# A nanobody against a UPF0033 domain protein

A proline sits in a loop at the centre of this binding site, between a cysteine and a helix bearing hydrophobic side chains and lysines. The site also takes in a second helical stretch with leucine, tyrosine and acidic residues. The target is a UPF0033 domain-containing protein from unclassified Pelagibacteraceae, and the sequence may represent one domain of it.

Target sequence: MKKKEIKHLDTKGYECPIPVLKTKKYIKNLEKNSIIHIESDDKLSEYDFKNFCNENNYNLLSVNKINNIIHIKIKI

Starting nanobody (VHH): QLQLVESGGGLVQAGGSMRLSCAASGTTIDAYSGWHRQAPGKQRELVAKIFDGEIYYDDSVKGRFTISRDNTKNTVYLQMNSLKVEDTAVYYCAALDSEDDEEHYWGQGTQVTVSS

The two are predicted to dock like this:
């Protein structure tokens, strides 16, 4: 079984819409079906990433809020 | 460099309406623009935003405020209806440069004062 590496992107310290914009740039160099873990401390990130995934037909795998940090996993 | 100038603020009675404008110059506004406000002794808060055609409103203004954008004038608007004393604040326009999406640009702010 080939181990699938989860790509990580830290966007803490940035306000909306910058976490999504950084994710867009990051995704450009990734293969389809890649899994990306994004960290954000912007309180609108859940809303923004839901819309982003819907608009691009990406799979929003999970959203977890831990200690004011939002952890988002997306399959592209 | 993107520059933002707000206008349209002033004194209005509760229940009244006011329209704020935010004229952008230097470059064009990217897919993001928003209005924030800061009341005395409080932190600045997001009031409304447009991002990639999606509009968001804070619950405290939903149904009363409308954000819109005229790309031909490079201008963002905030129509404020049914104003309350609690809406009294300095209102700030925020946007991203179409060529630089890593930094918010802010206007100088415009005072809105709602009297009872």
């Amino acid at each position: 079984m080939k181990k699938k590496e989860i790509k990580h992107l830290d966007t803490k310290g940035y306000e909306c819409p910058i976490p999504v914009l950084k994710t867009k740039k990051y995704i450009k160099n990734l293969e389809k079906n890649s899994i990306i873990h994004i960290e954000s401390d912007d309180k609108l990130s859940e809303y923004d990433f839901k819309n982003f995934c819907n608009e691009n037909n990406y799979n929003l795998l999970s959203v977890n809020k831990i200690n004011n940090i939002i952890h988002i996993k997306i399959k592209i | 460099q993107l520059q933002l100038v707000e206008s349209g603020g002033g004194l209005v009675q509760a229940g009244g309406s006011m329209r704020l404008s935010c004229a952008a110059s230097g470059t064009t506004i990217d897919a993001y623009s928003g209005w924030h406000r800061q009341a005395p002794g409080k932190q600045r808060e997001l009031v409304a935003k447009i991002f990639d055609g999606e509009i968001y409103y804070d619950d405290s203004v939903k149904g009363r405020f409308t954000i819109s954008r005229d790309n031909t004038k490079n201008t963002v608007y905030l129509q404020m209806n049914s104003l309350k004393v609690e809406d009294t604040a300095v209102y700030y326009c925020a946007a991203l440069d179409s060529e630089d999406d890593e930094e918010h640009y802010w206007g100088q702010g415009t005072q809105v004062t709602v009297s009872s």

All structures and outcomes were computed rather than measured, with each effect reflecting how a structure prediction model rated the interface. Residues are numbered sequentially along each chain, not by an antibody scheme. Each trial made one substitution in the baseline, the best nanobody up to that point.

## Trial 1: Lys49Glu

Lys49, in CDR2, lay against target Cys16 and Leu44 and formed a salt bridge with Asp48. Glutamate sharply reduced predicted binding, and the model found no reliable pose. Reversing the charge probably turned attraction to Asp48 into repulsion.

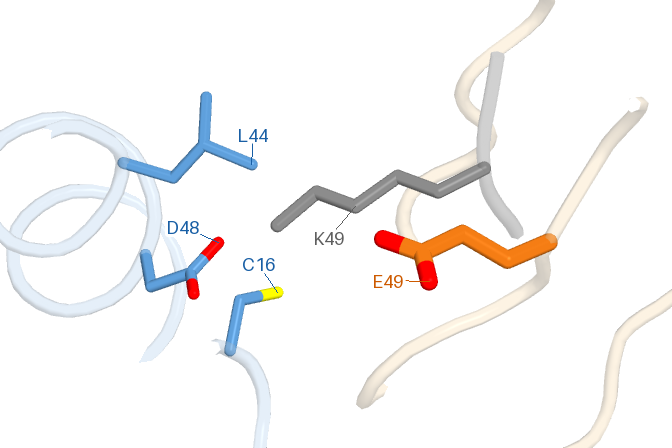
Lys49Glu, with the old side chain gray, the new one orange, and target Cys16, Leu44 and Asp48 blue. In every panel, a dashed line is a polar contact in that particular model; the description keeps to bonds found in a majority of the models.

## Trial 2: Tyr56Val

Tyr56, also in CDR2, rested on target Leu44 and Tyr47. Valine was predicted to impair binding. The pose became uncertain, perhaps because a short, branched side chain could not span both partners.

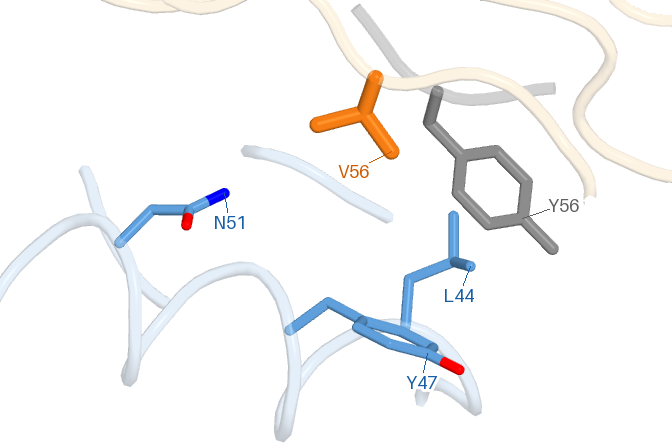
Tyr56Val beside target Leu44, Tyr47 and Asn51.

## Trial 3: Tyr32Arg

In CDR1, Tyr32 covered target Cys16 and Pro17. The arginine variant was much less likely to bind, by the model, and could not be placed confidently. Aromatic rings stack well on proline, a fit that a flexible, charged chain probably lacked.

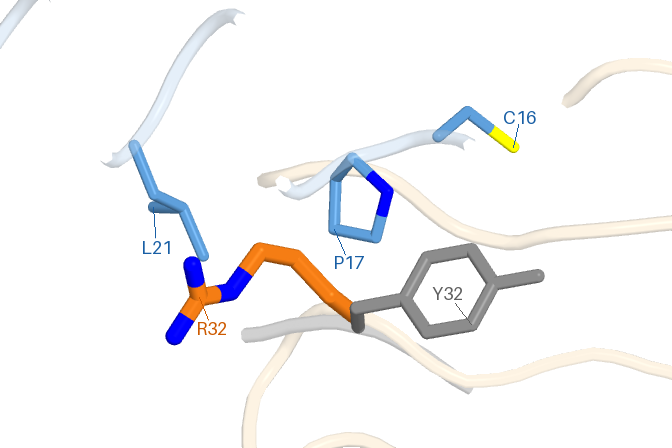
Tyr32Arg laid onto the earlier design's pose, with target Cys16, Pro17 and Leu21.

## Trial 4: Ile55Val

Ile55 of CDR2 only grazed target Tyr47. With valine, predicted binding was essentially unchanged, and isoleucine stayed. Val55 hydrogen-bonded to Tyr47 through the backbone, and the missing methyl group apparently mattered little.

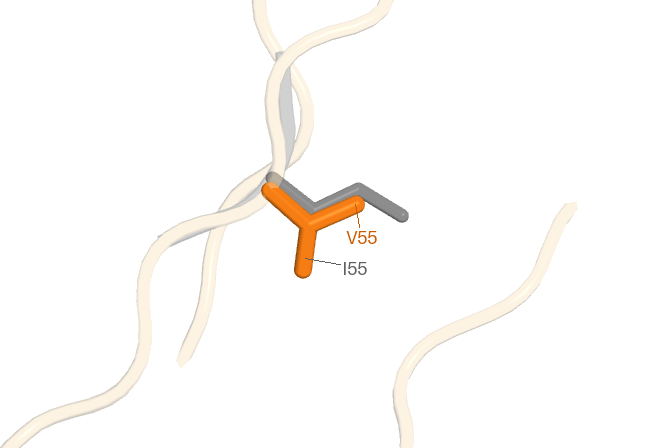
Ile55Val, with no target residue close enough to draw.

## Trial 5: Asp101Glu

Asp101, in CDR3, contacted target Leu21 and paired with Lys25. Lengthening it to glutamate left predicted binding about the same, so the baseline stood. Glu101 kept the Leu21 contact without the salt bridge, suggesting that this charge pair was dispensable.

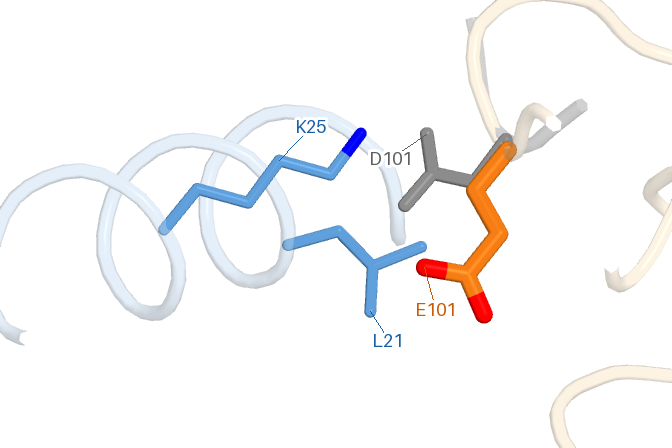
Asp101Glu near target Leu21 and Lys25.

## Trial 6: Glu54Asn

Glu54 of CDR2 touched target Asn51 and lay near the like charge of target Glu55. Asparagine was predicted to improve binding and entered the baseline. It preserved the Asn51 contact, while its neutral amide probably relieved repulsion between the acids.

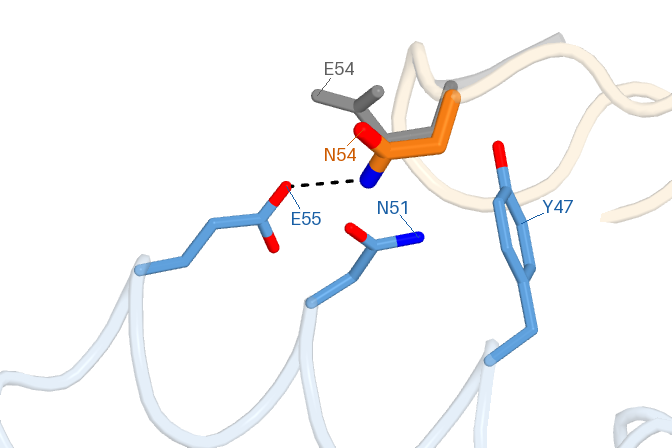
Glu54Asn with target Tyr47, Asn51 and Glu55.

## Trial 7: Asp52Pro

Asp52, in CDR2, formed a salt bridge with target Lys24. Predicted binding fell steeply with proline, and no dependable pose emerged. Proline removes the charge and constrains the backbone, and either could have been responsible.

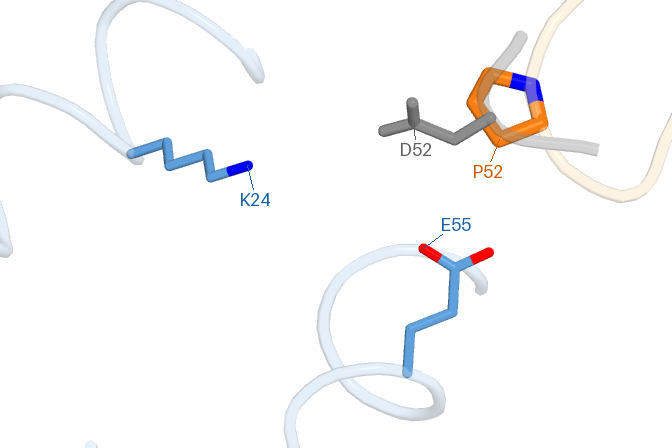
Asp52Pro near target Lys24 and Glu55.

## Trial 8: Lys49Phe

Phenylalanine replaced the lysine that met target Cys16, Leu44 and Asp48. By the model, this variant was less likely to bind. The ring lay against Cys16 and Tyr47, and nanobody Arg44 gained a salt bridge to target Glu15. These contacts apparently could not make up for losing those with Asp48 and Leu44.

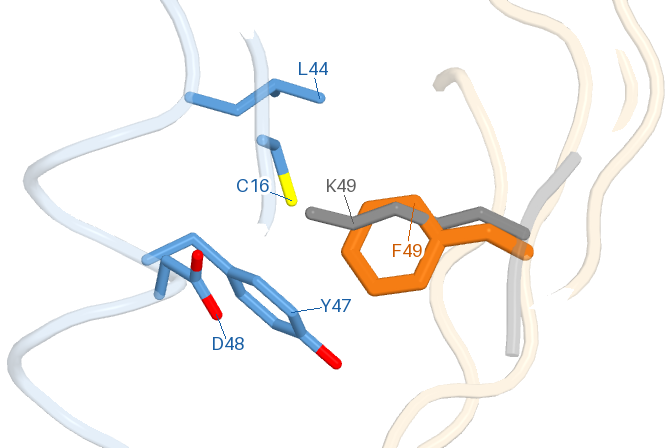
Lys49Phe among target Cys16, Leu44, Tyr47 and Asp48.

## Trial 9: Tyr56Arg

Arginine took the place of the ring resting on target Leu44 and Tyr47. Predicted binding was greatly reduced, leaving no trustworthy pose. Taken with valine, this suggested that the patch favored a broad, uncharged surface over length alone.

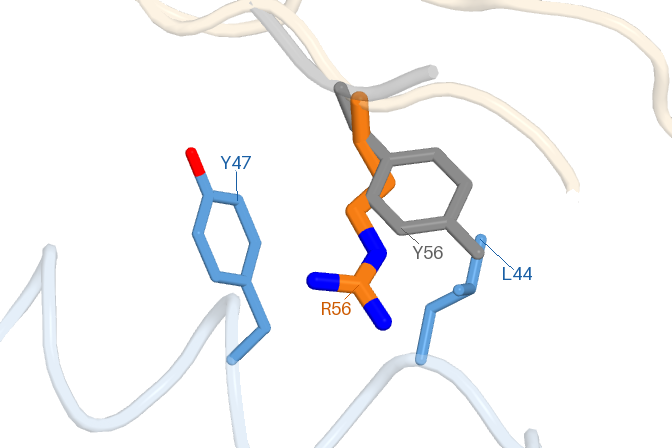
Tyr56Arg beside target Leu44 and Tyr47.

## Trial 10: His104Trp

His104, in CDR3, fitted against target Glu15 and Ile18 and hydrogen-bonded to the Cys16 backbone. Tryptophan was predicted to impair binding. Its placement was uncertain, but the larger ring may have been unable to keep that bond's geometry.

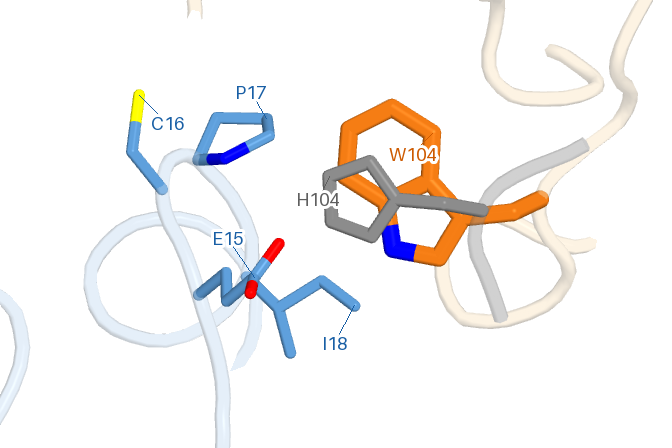
His104Trp with target Glu15, Cys16, Pro17 and Ile18.

## Trial 11: Tyr32Leu

The tyrosine over target Cys16 and Pro17 became leucine. The model made this variant far less likely to bind and gave it no settled pose. Hydrophobicity alone seemed a poor replacement for the flat ring.

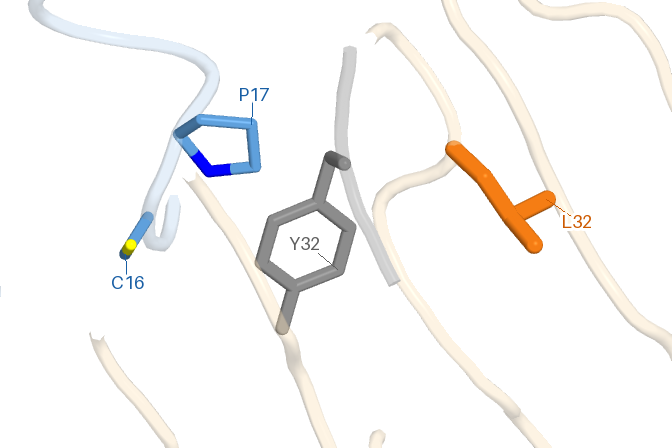
Tyr32Leu beside target Cys16 and Pro17.

## Trial 12: Asp101Ser

Serine replaced the aspartate that touched target Leu21 and paired with Lys25. Predicted binding improved, and the substitution joined Glu54Asn in the baseline.

Ser101 only brushed target Ile18, but its CDR3 neighbours gained contacts. Nanobody Glu99 met target Leu21 and paired with Lys24, which lost its bridge to nanobody Asp52. Nanobody Asp100 now paired with target Lys25. A small, neutral residue may have let the loop present its other acids better than either aspartate or glutamate allowed.

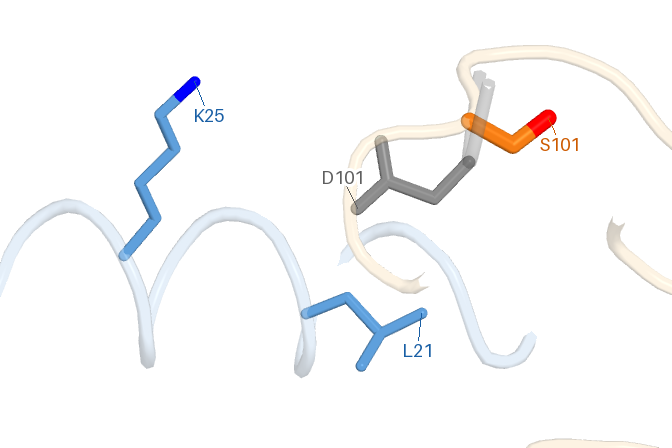
Asp101Ser near target Leu21 and Lys25.

## Trial 13: Tyr32Val

In the new baseline, Tyr32 leaned on target Pro17 alone. Valine was predicted to impair binding severely, with no reliable pose. Like arginine and leucine, it lacked the aromatic face that probably suited the proline.

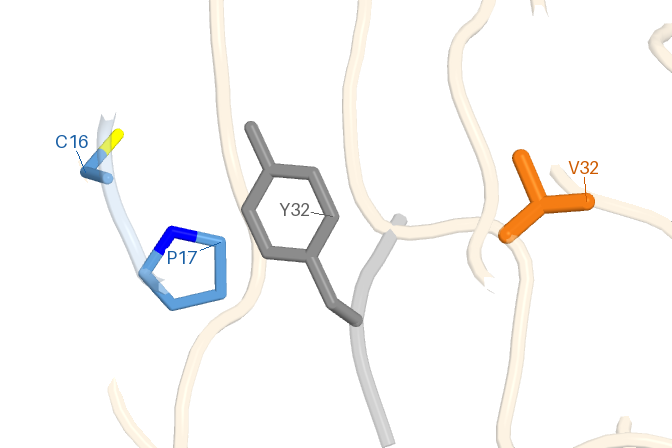
Tyr32Val laid onto the earlier design's pose, with target Cys16 and Pro17.

## Trial 14: Tyr56Ala

Alanine cut the side chain spanning target Leu44 and Tyr47 down to a methyl group. A large drop in predicted binding followed. Ala56 reached only Tyr47, and although nanobody Tyr32 regained target Cys16, the lost coverage of Leu44 probably counted for more.

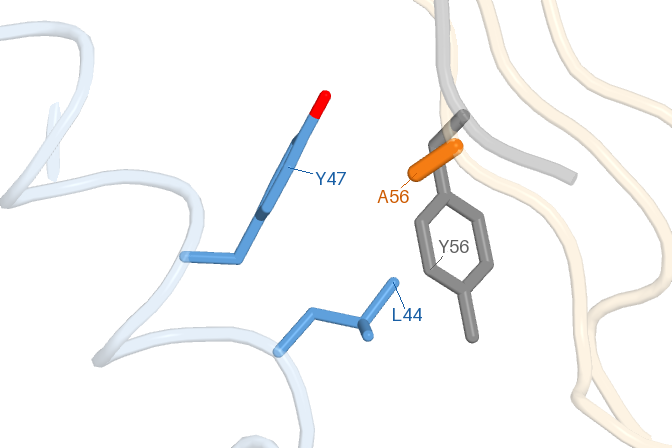
Tyr56Ala beside target Leu44 and Tyr47.

## Trial 15: His104Leu

Leucine replaced the histidine that engaged target Glu15, Ile18 and the Cys16 backbone. Predicted binding was much reduced. Leu104 merely skimmed Cys16 and Pro17, and its side chain could form no hydrogen bond, a likely cause of the decline. Elsewhere, nanobody Phe51 reached target Asp48, Asp52 regained target Lys24, and Lys49 lost target Leu44.

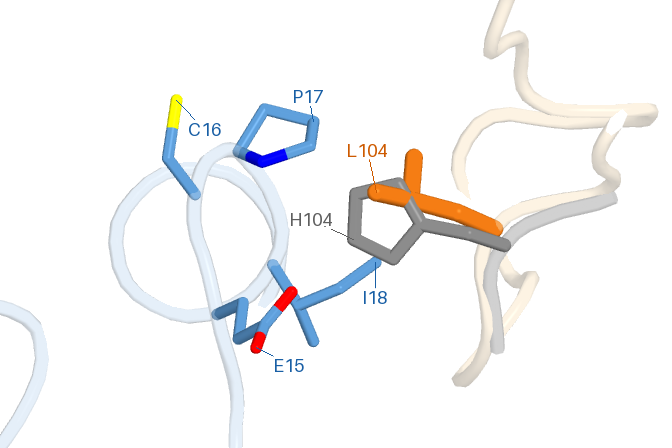
His104Leu with target Glu15, Cys16, Pro17 and Ile18.

## Trial 16: Tyr56Trp

The tyrosine on target Leu44 and Tyr47 became tryptophan. This variant was more likely to bind, by the model, and became the baseline. Trp56 kept both partners, and its wider ring probably covered them more fully, consistent with the losses for valine, arginine and alanine.

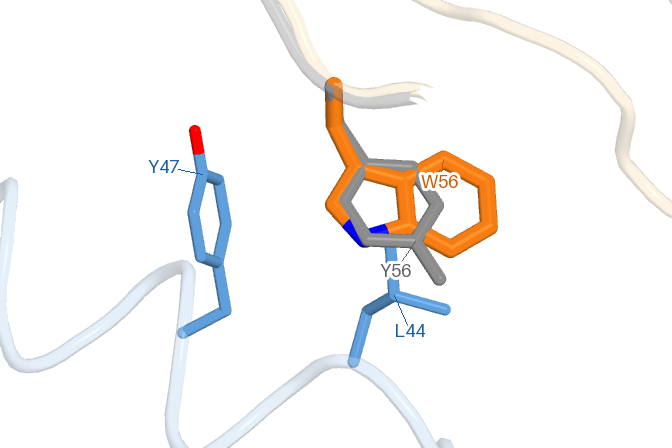
Tyr56Trp beside target Leu44 and Tyr47.

## Trial 17: Ala31Asn

Ala31, in CDR1, had no consistent contact with the target. Asparagine improved predicted binding and was kept. Asn31 made only glancing contact with target Lys24, whose salt bridge moved from nanobody Glu99 back to Asp52. These contacts did not clearly explain the gain.

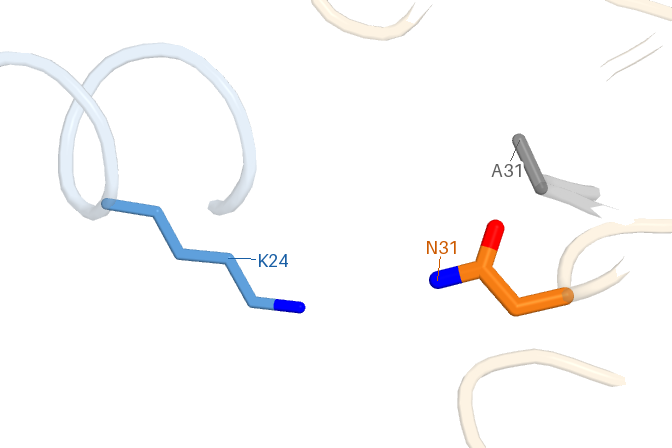
Ala31Asn near target Lys24.

## What this target wants from a binder

The best design was Ala31Asn + Glu54Asn + Tyr56Trp + Asp101Ser. Its predicted binding was far better than that of the starting nanobody, and its interface was modelled with confidence.

Final nanobody: QLQLVESGGGLVQAGGSMRLSCAASGTTIDNYSGWHRQAPGKQRELVAKIFDGNIWYDDSVKGRFTISRDNTKNTVYLQMNSLKVEDTAVYYCAALDSEDSEEHYWGQGTQVTVSS

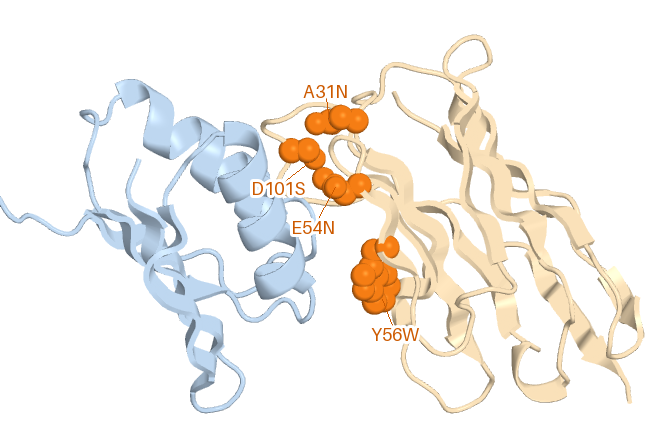
The final complex, with the target pale blue, the nanobody pale orange and the substituted side chains as orange spheres.

Around target Pro17, the predictions favored an aromatic Tyr32 on the proline and a compact His104 that could hydrogen-bond to the target's Cys16 backbone. Nanobody Phe51 and Leu96 covered the proline and nearby hydrophobic residues, though neither was varied. Along the second helical stretch, the model preferred a large aromatic at position 56, over target Leu44 and Tyr47, and a positive Lys49 opposite target Asp48.

Among the other polar positions, the predictions favored neutral Asn54, which in the final design hydrogen-bonded to target Glu55, along with a small Ser101 and, for less clear reasons, Asn31. Nanobody Asp52, Asp100 and Glu102 paired with target Lys24, Lys25 and Lys22, respectively.

The predictions argued against glutamate at 49 or 54, where it would lie near target acids, and against nonaromatic residues at 32 or 56, proline at 52, and leucine or tryptophan at 104.